Student: The target is a lipid/polyisoprenoid-binding YceI-like domain-containing protein from Actinomycetes.

Target sequence: MTSPMESVPQLSTLAGSWTLDPSRTSITFHTKGLWIFGVTGSFHTVEGTATVGDDGGITGRLVVDATSLNTKNGKRDEHLRSADFFDVQKYPTIVFTAAGARPADPGHVHLDGDLTVHGQTRPLTVPAEVVATDDTATVSAELLLDRSNWGMTYTKKGSRLATRVVINAVFVKS

Starting binder: SYEEEIEELEKEYKMLAKNAKSSGNEEKVEKLGKKFEKLFDKLEEEGEEELKKKLQKIFKKFMKHFMDDDEFKWFFGND

Here is the predicted structure of the unmutated complex.
Amino acid sequence: MTSPMESVPQLSTLAGSWTLDPSRTSITFHTKGLWIFGVTGSFHTVEGTATVGDDGGITGRLVVDATSLNTKNGKRDEHLRSADFFDVQKYPTIVFTAAGARPADPGHVHLDGDLTVHGQTRPLTVPAEVVATDDTATVSAELLLDRSNWGMTYTKKGSRLATRVVINAVFVKS
Amino acid sequence: SYEEEIEELEKEYKMLAKNAKSSGNEEKVEKLGKKFEKLFDKLEEEGEEELKKKLQKIFKKFMKHFMDDDEFKWFFGND
Repeated sequence: MTSPMESVPQLSTLAGSWTLDPSRTSITFHTKGLWIFGVTGSFHTVEGTATVGDDGGITGRLVVDATSLNTKNGKRDEHLRSADFFDVQKYPTIVFTAAGARPADPGHVHLDGDLTVHGQTRPLTVPAEVVATDDTATVSAELLLDRSNWGMTYTKKGSRLATRVVINAVFVKS
Repeated sequence: SYEEEIEELEKEYKMLAKNAKSSGNEEKVEKLGKKFEKLFDKLEEEGEEELKKKLQKIFKKFMKHFMDDDEFKWFFGND
């Protein structure tokens, strides 16, 4: 029997070690610039790991390449890489570490951890959906983040602080 | 009406463009940009797609008066 039987899997059924597959993982962000024009961008991931204990406890780490930032506009990307924003020469990675997880609705968890961006670390709880098969788990999340919490306070020319971040991370059981 | 609000914003930017042009006008440009933002958000929330497009067209003309050529091309993809 390889499919769910109409029940939500408990986290303990995912016990083991998991490794991120960067090639199947996506991180996009959505905000606005020039007051009324949408800005969509992406980052590549570097690596990630997660460990699920027999009790369902989760720890993990996801490393994002901040230098891979791409909004499909060269001048904008240069500005976003600068000290006004991500300052990627000084802070080339974005890192999320999960210290624990709490089950929520069926198929959903709250990942309790810390997000480091722009050299500043802030606690962050990530509500995520987990869909797993025998050896693959997809973790999906959507967050609304205020970048000023990580010291990125540039707002000239109508650039918004609020940023919607969409994560689809694929992990493969080690 | 939203059409009247769009017309008022168009009049306001044209008046701003006619007066004195200097970098000291940044506060006025910012304030007017926020007015466009407020109206755009209302139109988006209400699904007024044609009025959104009209407002964006007018806003692009507004920005052309107050951005240098390179900055405008980069923001609007204009080749």

All structures and outcomes here are computed predictions, not measurements.

With Glu30Asp, would the binder lose grip?

Tutor: No, its predicted grip stays about the same. Both acids rest against the target's Trp35, so the shorter one seems sufficient. The starting design remains the reference.

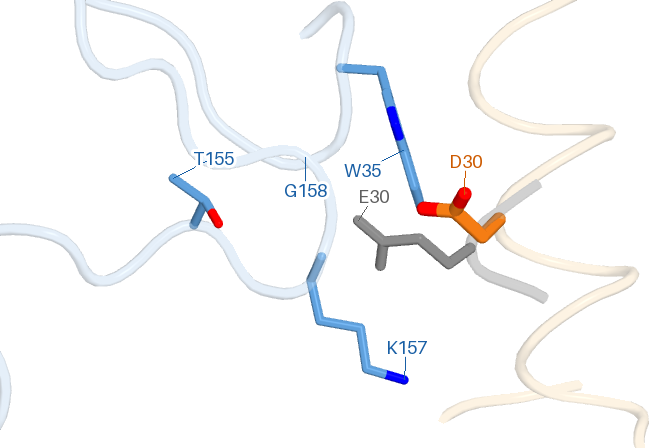
Glu30Asp near the target's Trp35 and Lys157, with the old side chain gray, the new one orange and target residues blue. Each close-up shows one of several predicted models, with close polar atoms joined by dashes; the discussion ignores those that don't recur across predictions.

Student: How does Glu30Met+Glu37Phe+Phe40Ile affect the bound state?

Tutor: It is predicted to be destabilised, with no reliable placement. In the binder's second helix, Glu30 and Glu37 met the target's Trp35, Glu37 paired with its Arg160, and Phe40 covered its Ile36. Losing the charge pair may hurt, but no swap is isolated.

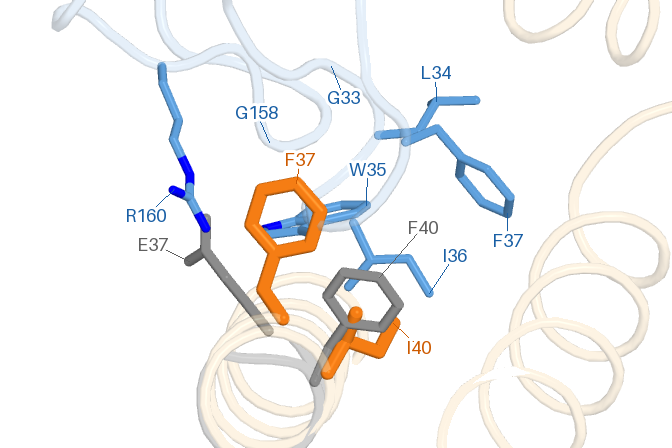
Glu37Phe and Phe40Ile, overlaid on the earlier pose, near the target's Trp35, Ile36 and Arg160.

Student: Is Glu30Leu+Glu71Pro a stronger or weaker binder than the reference?

Tutor: Weaker, by prediction, and its position is uncertain. Proline cannot keep Glu71's salt bridge to the target's Lys157 and may distort the fourth helix, though leucine could also contribute.

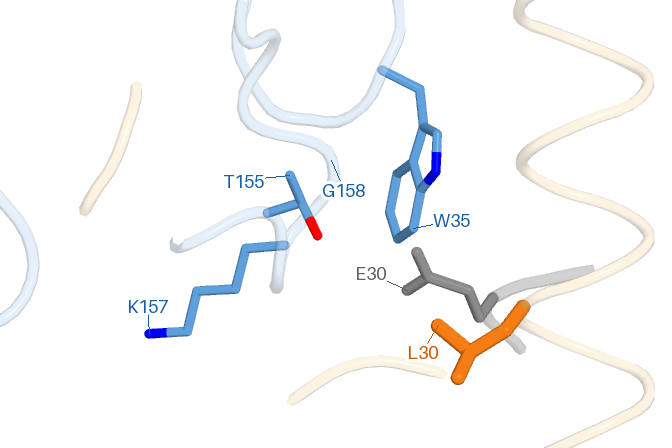
Glu30Leu near the target's Trp35 and Lys157.

Student: Would Val29Thr loosen the grip?

Tutor: No, the modelled grip is much the same. Either residue only grazes the target's Trp35. The binder's Phe40 gains contact with the target's Lys32, without evident benefit.

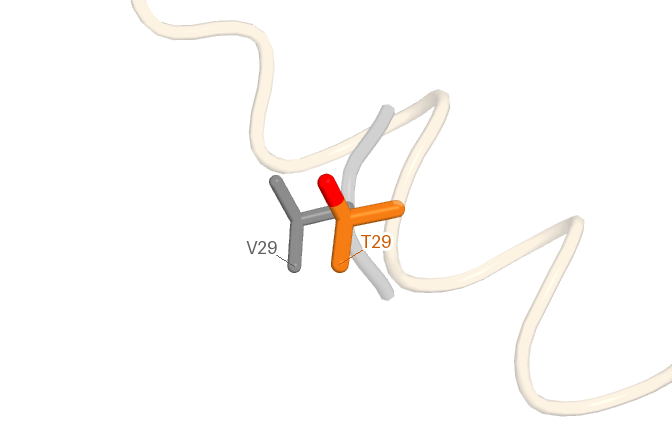
Val29Thr, with no target residue close enough to draw.

Student: What does Lys34Gln+Glu71Arg do to the bound state?

Tutor: It is predicted to be less stable, with no dependable pose. The binder's Lys34 only brushed the target's Trp35. Arg71 would put a positive charge beside the target's Lys157, so repulsion is plausible.

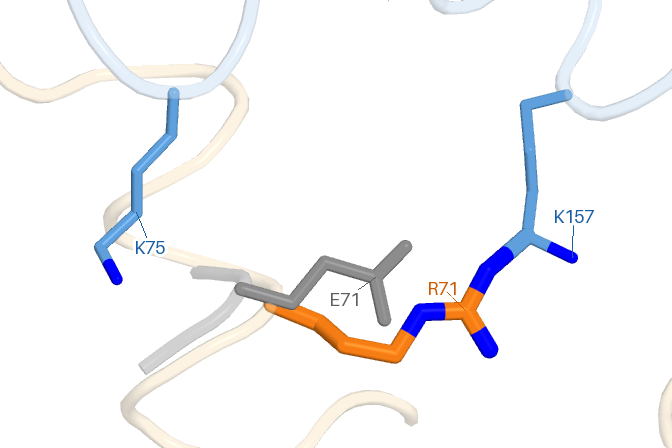
Glu71Arg near the target's Lys75 and Lys157.

Student: Is Gln56Ala stronger or weaker?

Tutor: Weaker in the prediction, and not convincingly docked. Gln56, in the binder's third helix, lay against the target's Ile36 and Phe37. Alanine is probably too short to cover them.

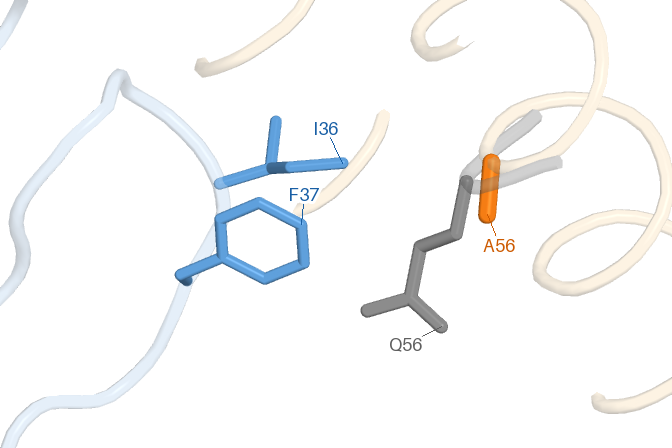
Gln56Ala near the target's Ile36 and Phe37.

Student: Would Gly33Tyr+Phe75Ser cost any grip?

Tutor: Yes, the predicted grip loosens and the pose becomes uncertain. Tyrosine may crowd the target's Trp35, which the glycine skimmed, while serine gives up Phe75's hydrophobic contact with the target's Leu34. Either could matter.

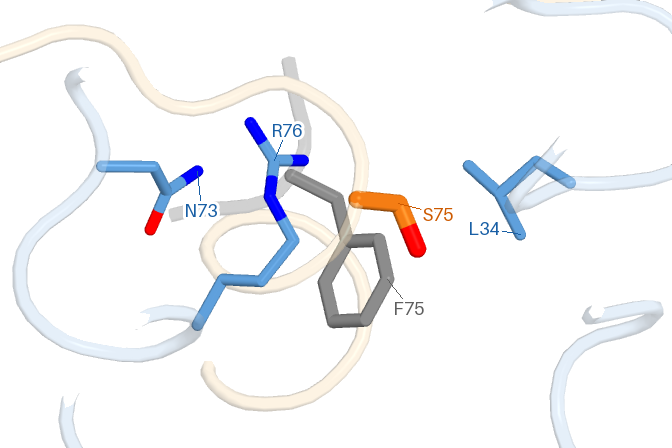
Phe75Ser near the target's Leu34, Asn73 and Arg76.

Student: How does the bound state respond to Glu37Asp+Phe76His?

Tutor: It is destabilised in the model, with no trustworthy pose. Aspartate may fall short of the target's Arg160, and histidine is a more polar partner for its Leu34 and Phe37 than Phe76 was.

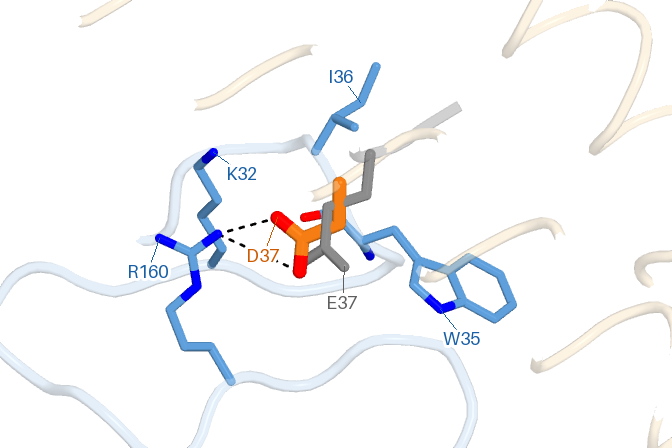
Glu37Asp near the target's Trp35 and Arg160.

Student: Is Asp70Arg+Phe76Trp stronger or weaker?

Tutor: Neither, it is predicted to be about on par. The binder's position 70 loses its faint contact with the target's Lys75. Trp76 still covers the target's Leu34 and Phe37, suggesting room for a larger hydrophobic ring.

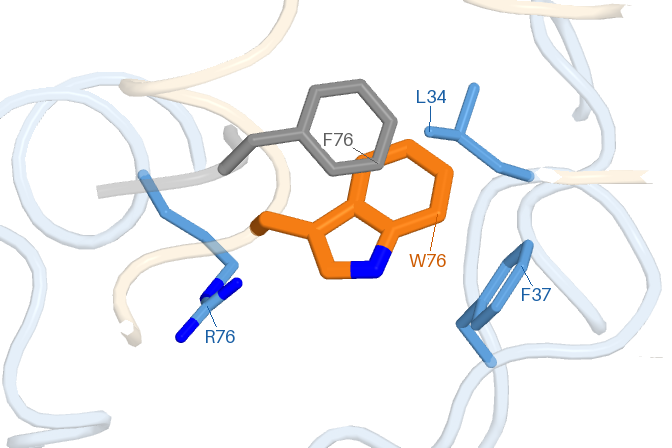
Phe76Trp near the target's Leu34 and Phe37.

Student: Would Glu37Leu+Phe59Tyr lose grip?

Tutor: Yes, a looser grip is predicted, with no clear placement. Leucine cannot pair with the target's Arg160. Tyrosine adds a hydroxyl where Phe59 met the target's hydrophobic stretch from Leu34 to Phe37. Their effects cannot be separated.

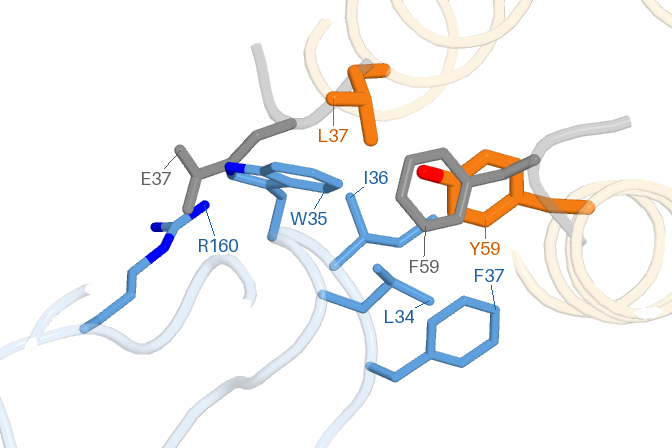
Phe59Tyr and Glu37Leu near the target's Leu34 to Phe37 and Arg160.

Student: What does Phe59Leu do to the bound state?

Tutor: It is greatly stabilised in the prediction, and this candidate becomes the reference. Leu59, in the third helix, keeps the target's Ile36 and Phe37 but releases its Leu34 and Trp35. The binder's Phe40 now reaches the target's Lys32, and Phe75 reaches its Gly33. A smaller hydrophobic side chain may let the surrounding surfaces settle together.

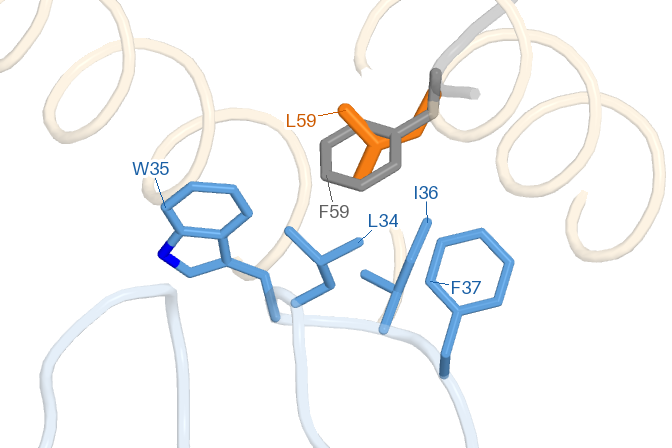
Phe59Leu near the target's Leu34, Trp35, Ile36 and Phe37.

Student: Is Gln56Leu stronger or weaker than this reference?

Tutor: Far weaker, by prediction, with no credible pose. Here Gln56 both touches the target's Ile36 and Phe37 and hydrogen-bonds to Ile36's backbone. Since alanine also fared badly, the position seems to prefer length with a polar tip.

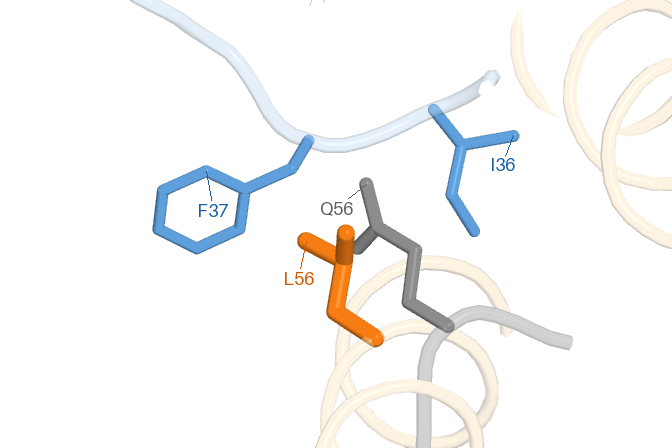
Gln56Leu near the target's Ile36 and Phe37.

Student: Would Lys34Asn+Glu71His loosen the grip?

Tutor: No, the computed grip is about unchanged, so the reference stays. His71 gives up the salt bridge to the target's Lys157, while Asn34 hydrogen-bonds to its Trp35, which Leu59 also touches. Either the gains offset the loss or that bridge is dispensable.

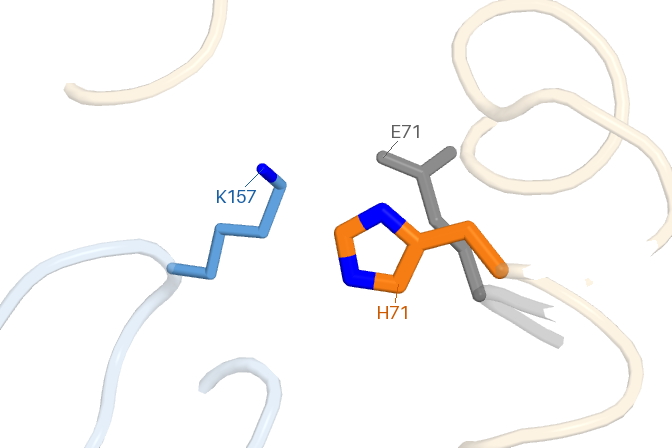
Glu71His near the target's Lys157.

Student: How does Glu37Arg+Lys73Arg+Phe75Gln affect the bound state?

Tutor: It is predicted to be strongly destabilised. Arg37 faces the target's Arg160 with like charge, replacing a salt bridge. Arg73 keeps the backbone bond to the target's Asn73. Gln75 makes new hydrogen bonds but leaves the target's Gly33 and Lys157, and the binder's Phe76 loses the target's Leu34. Repulsion and disturbed hydrophobic packing are both plausible causes.

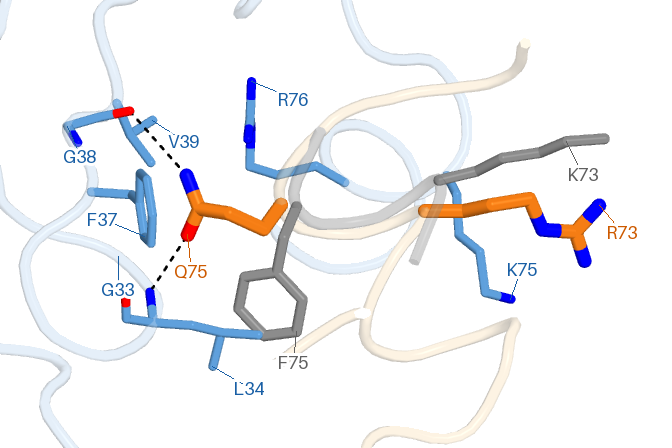
Phe75Gln and Lys73Arg near the target's Leu34, Phe37, Lys75 and Arg76.

Student: Is Gln56Glu+Trp74Glu stronger or weaker?

Tutor: Stronger, as predicted, and both swaps enter the reference. Glu56 still lies against the target's Ile36 and Phe37, though without the backbone hydrogen bond, so that bond appears dispensable. Glu74 keeps tryptophan's contacts with the target's Asn73, Lys75, Arg76 and His79. An acid may suit that positive patch, but neither swap can be credited alone.

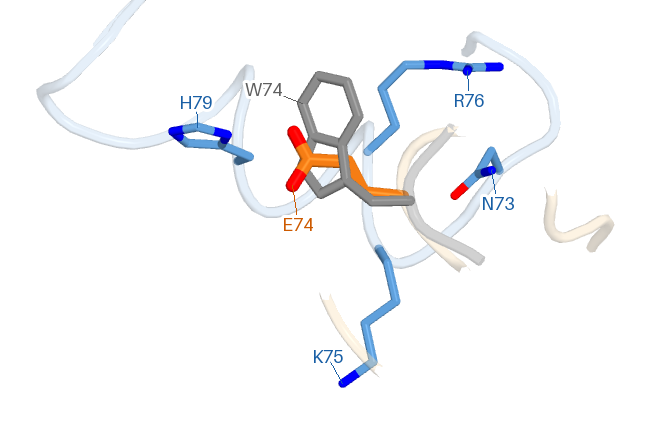
Trp74Glu near the target's Asn73, Lys75, Arg76 and His79.

Student: Would Glu30Arg+Glu44Tyr lose grip?

Tutor: Yes, the predicted grip loosens sharply. Arg30 hardly reaches the target's Trp35 and lacks Glu30's hydrogen bond to its Lys157 backbone. Tyr44 abandons the salt bridge to the target's Lys32, which Phe40 also releases. Removing two acids probably suits this basic surface poorly.

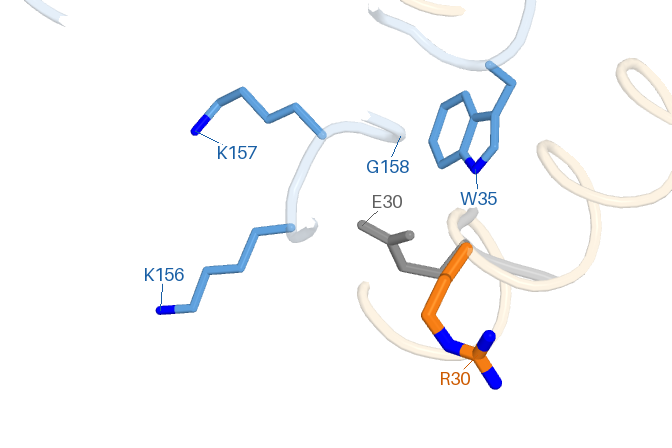
Glu30Arg near the target's Trp35, Lys156 and Lys157.

Student: What does Tyr13Met+Glu30Asp+Asp68Ser do to the bound state?

Tutor: It is predicted to be stabilised, and all three swaps carry forward. The binder's positions 13 and 68 make no lasting target contact before or after. Asp30 keeps the target's Trp35 but loses the bond to its Lys157, and the binder's Met63 leaves the target's Leu34. The contacts don't explain the gain, and Glu30Asp alone was neutral earlier.

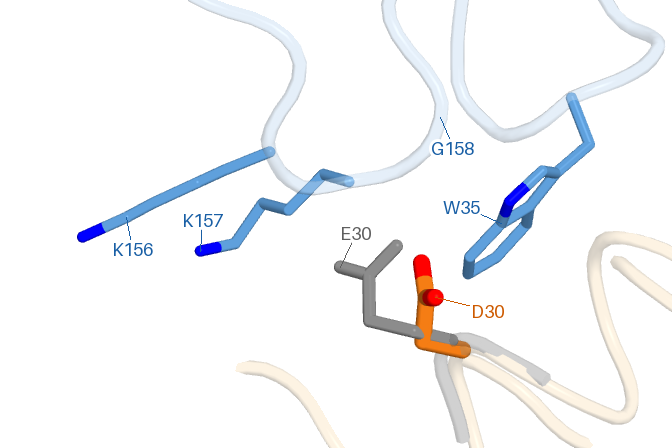
Glu30Asp near the target's Trp35, Lys156 and Lys157.

Student: Is Lys60Arg+Phe66Tyr+Lys73Val stronger or weaker?

Tutor: Neither, its predicted binding is about level, so the reference stands. Arg60 leans more on the target's Phe37, and Tyr66 stays clear of the target. Val73 keeps the backbone bond to the target's Asn73 and touches its Lys75. Losses elsewhere, including the binder's Asp70 salt bridge to that lysine, may cancel these gains.

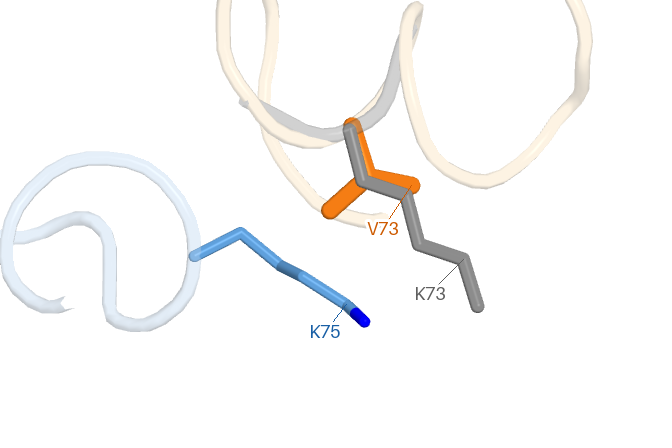
Lys73Val near the target's Lys75.

Student: Which design is best overall?

Tutor: The one carrying Tyr13Met+Glu30Asp+Gln56Glu+Phe59Leu+Asp68Ser+Trp74Glu. It has a confidently modelled interface and is predicted to bind far better than the start.

Final sequence: SYEEEIEELEKEMKMLAKNAKSSGNEEKVDKLGKKFEKLFDKLEEEGEEELKKKLEKILKKFMKHFMSDDEFKEFFGND

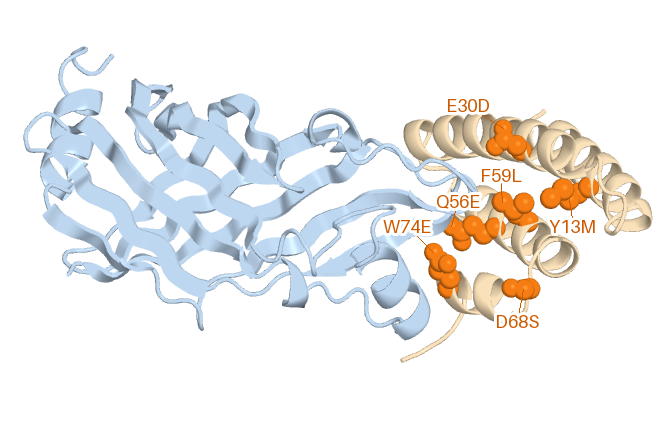
The final complex, with the target pale blue, the binder pale orange and side chains that differ from the start as orange spheres.

Student: What does this target want from a binder?

Tutor: The predictions favor hydrophobic cover for the target's Leu34 to Phe37, supplied by the binder's Phe40, Leu59, Met63, Met67, Phe75 and Phe76. Leucine over phenylalanine at 59 is the clearest single gain. Position 56 favors a long polar side chain, glutamine or glutamate.

Around that core, they favor acids facing the target's basic residues: binder positions 37 and 41 near Arg160, 44 near Lys32, 70 and 74 near Lys75, and 71 near Lys157, although 70 and 71 show some tolerance. The binder's backbone at 73, 74 and 77 bonds to the target's Asn73, and an acid at 30 rests against its Trp35.

They disfavor alanine or leucine at 56. With less certainty, since these swaps came in combination, they also disfavor arginine at 30, 37 or 71, removing the acid at 37 or 44, and polar replacements at 75 or 76.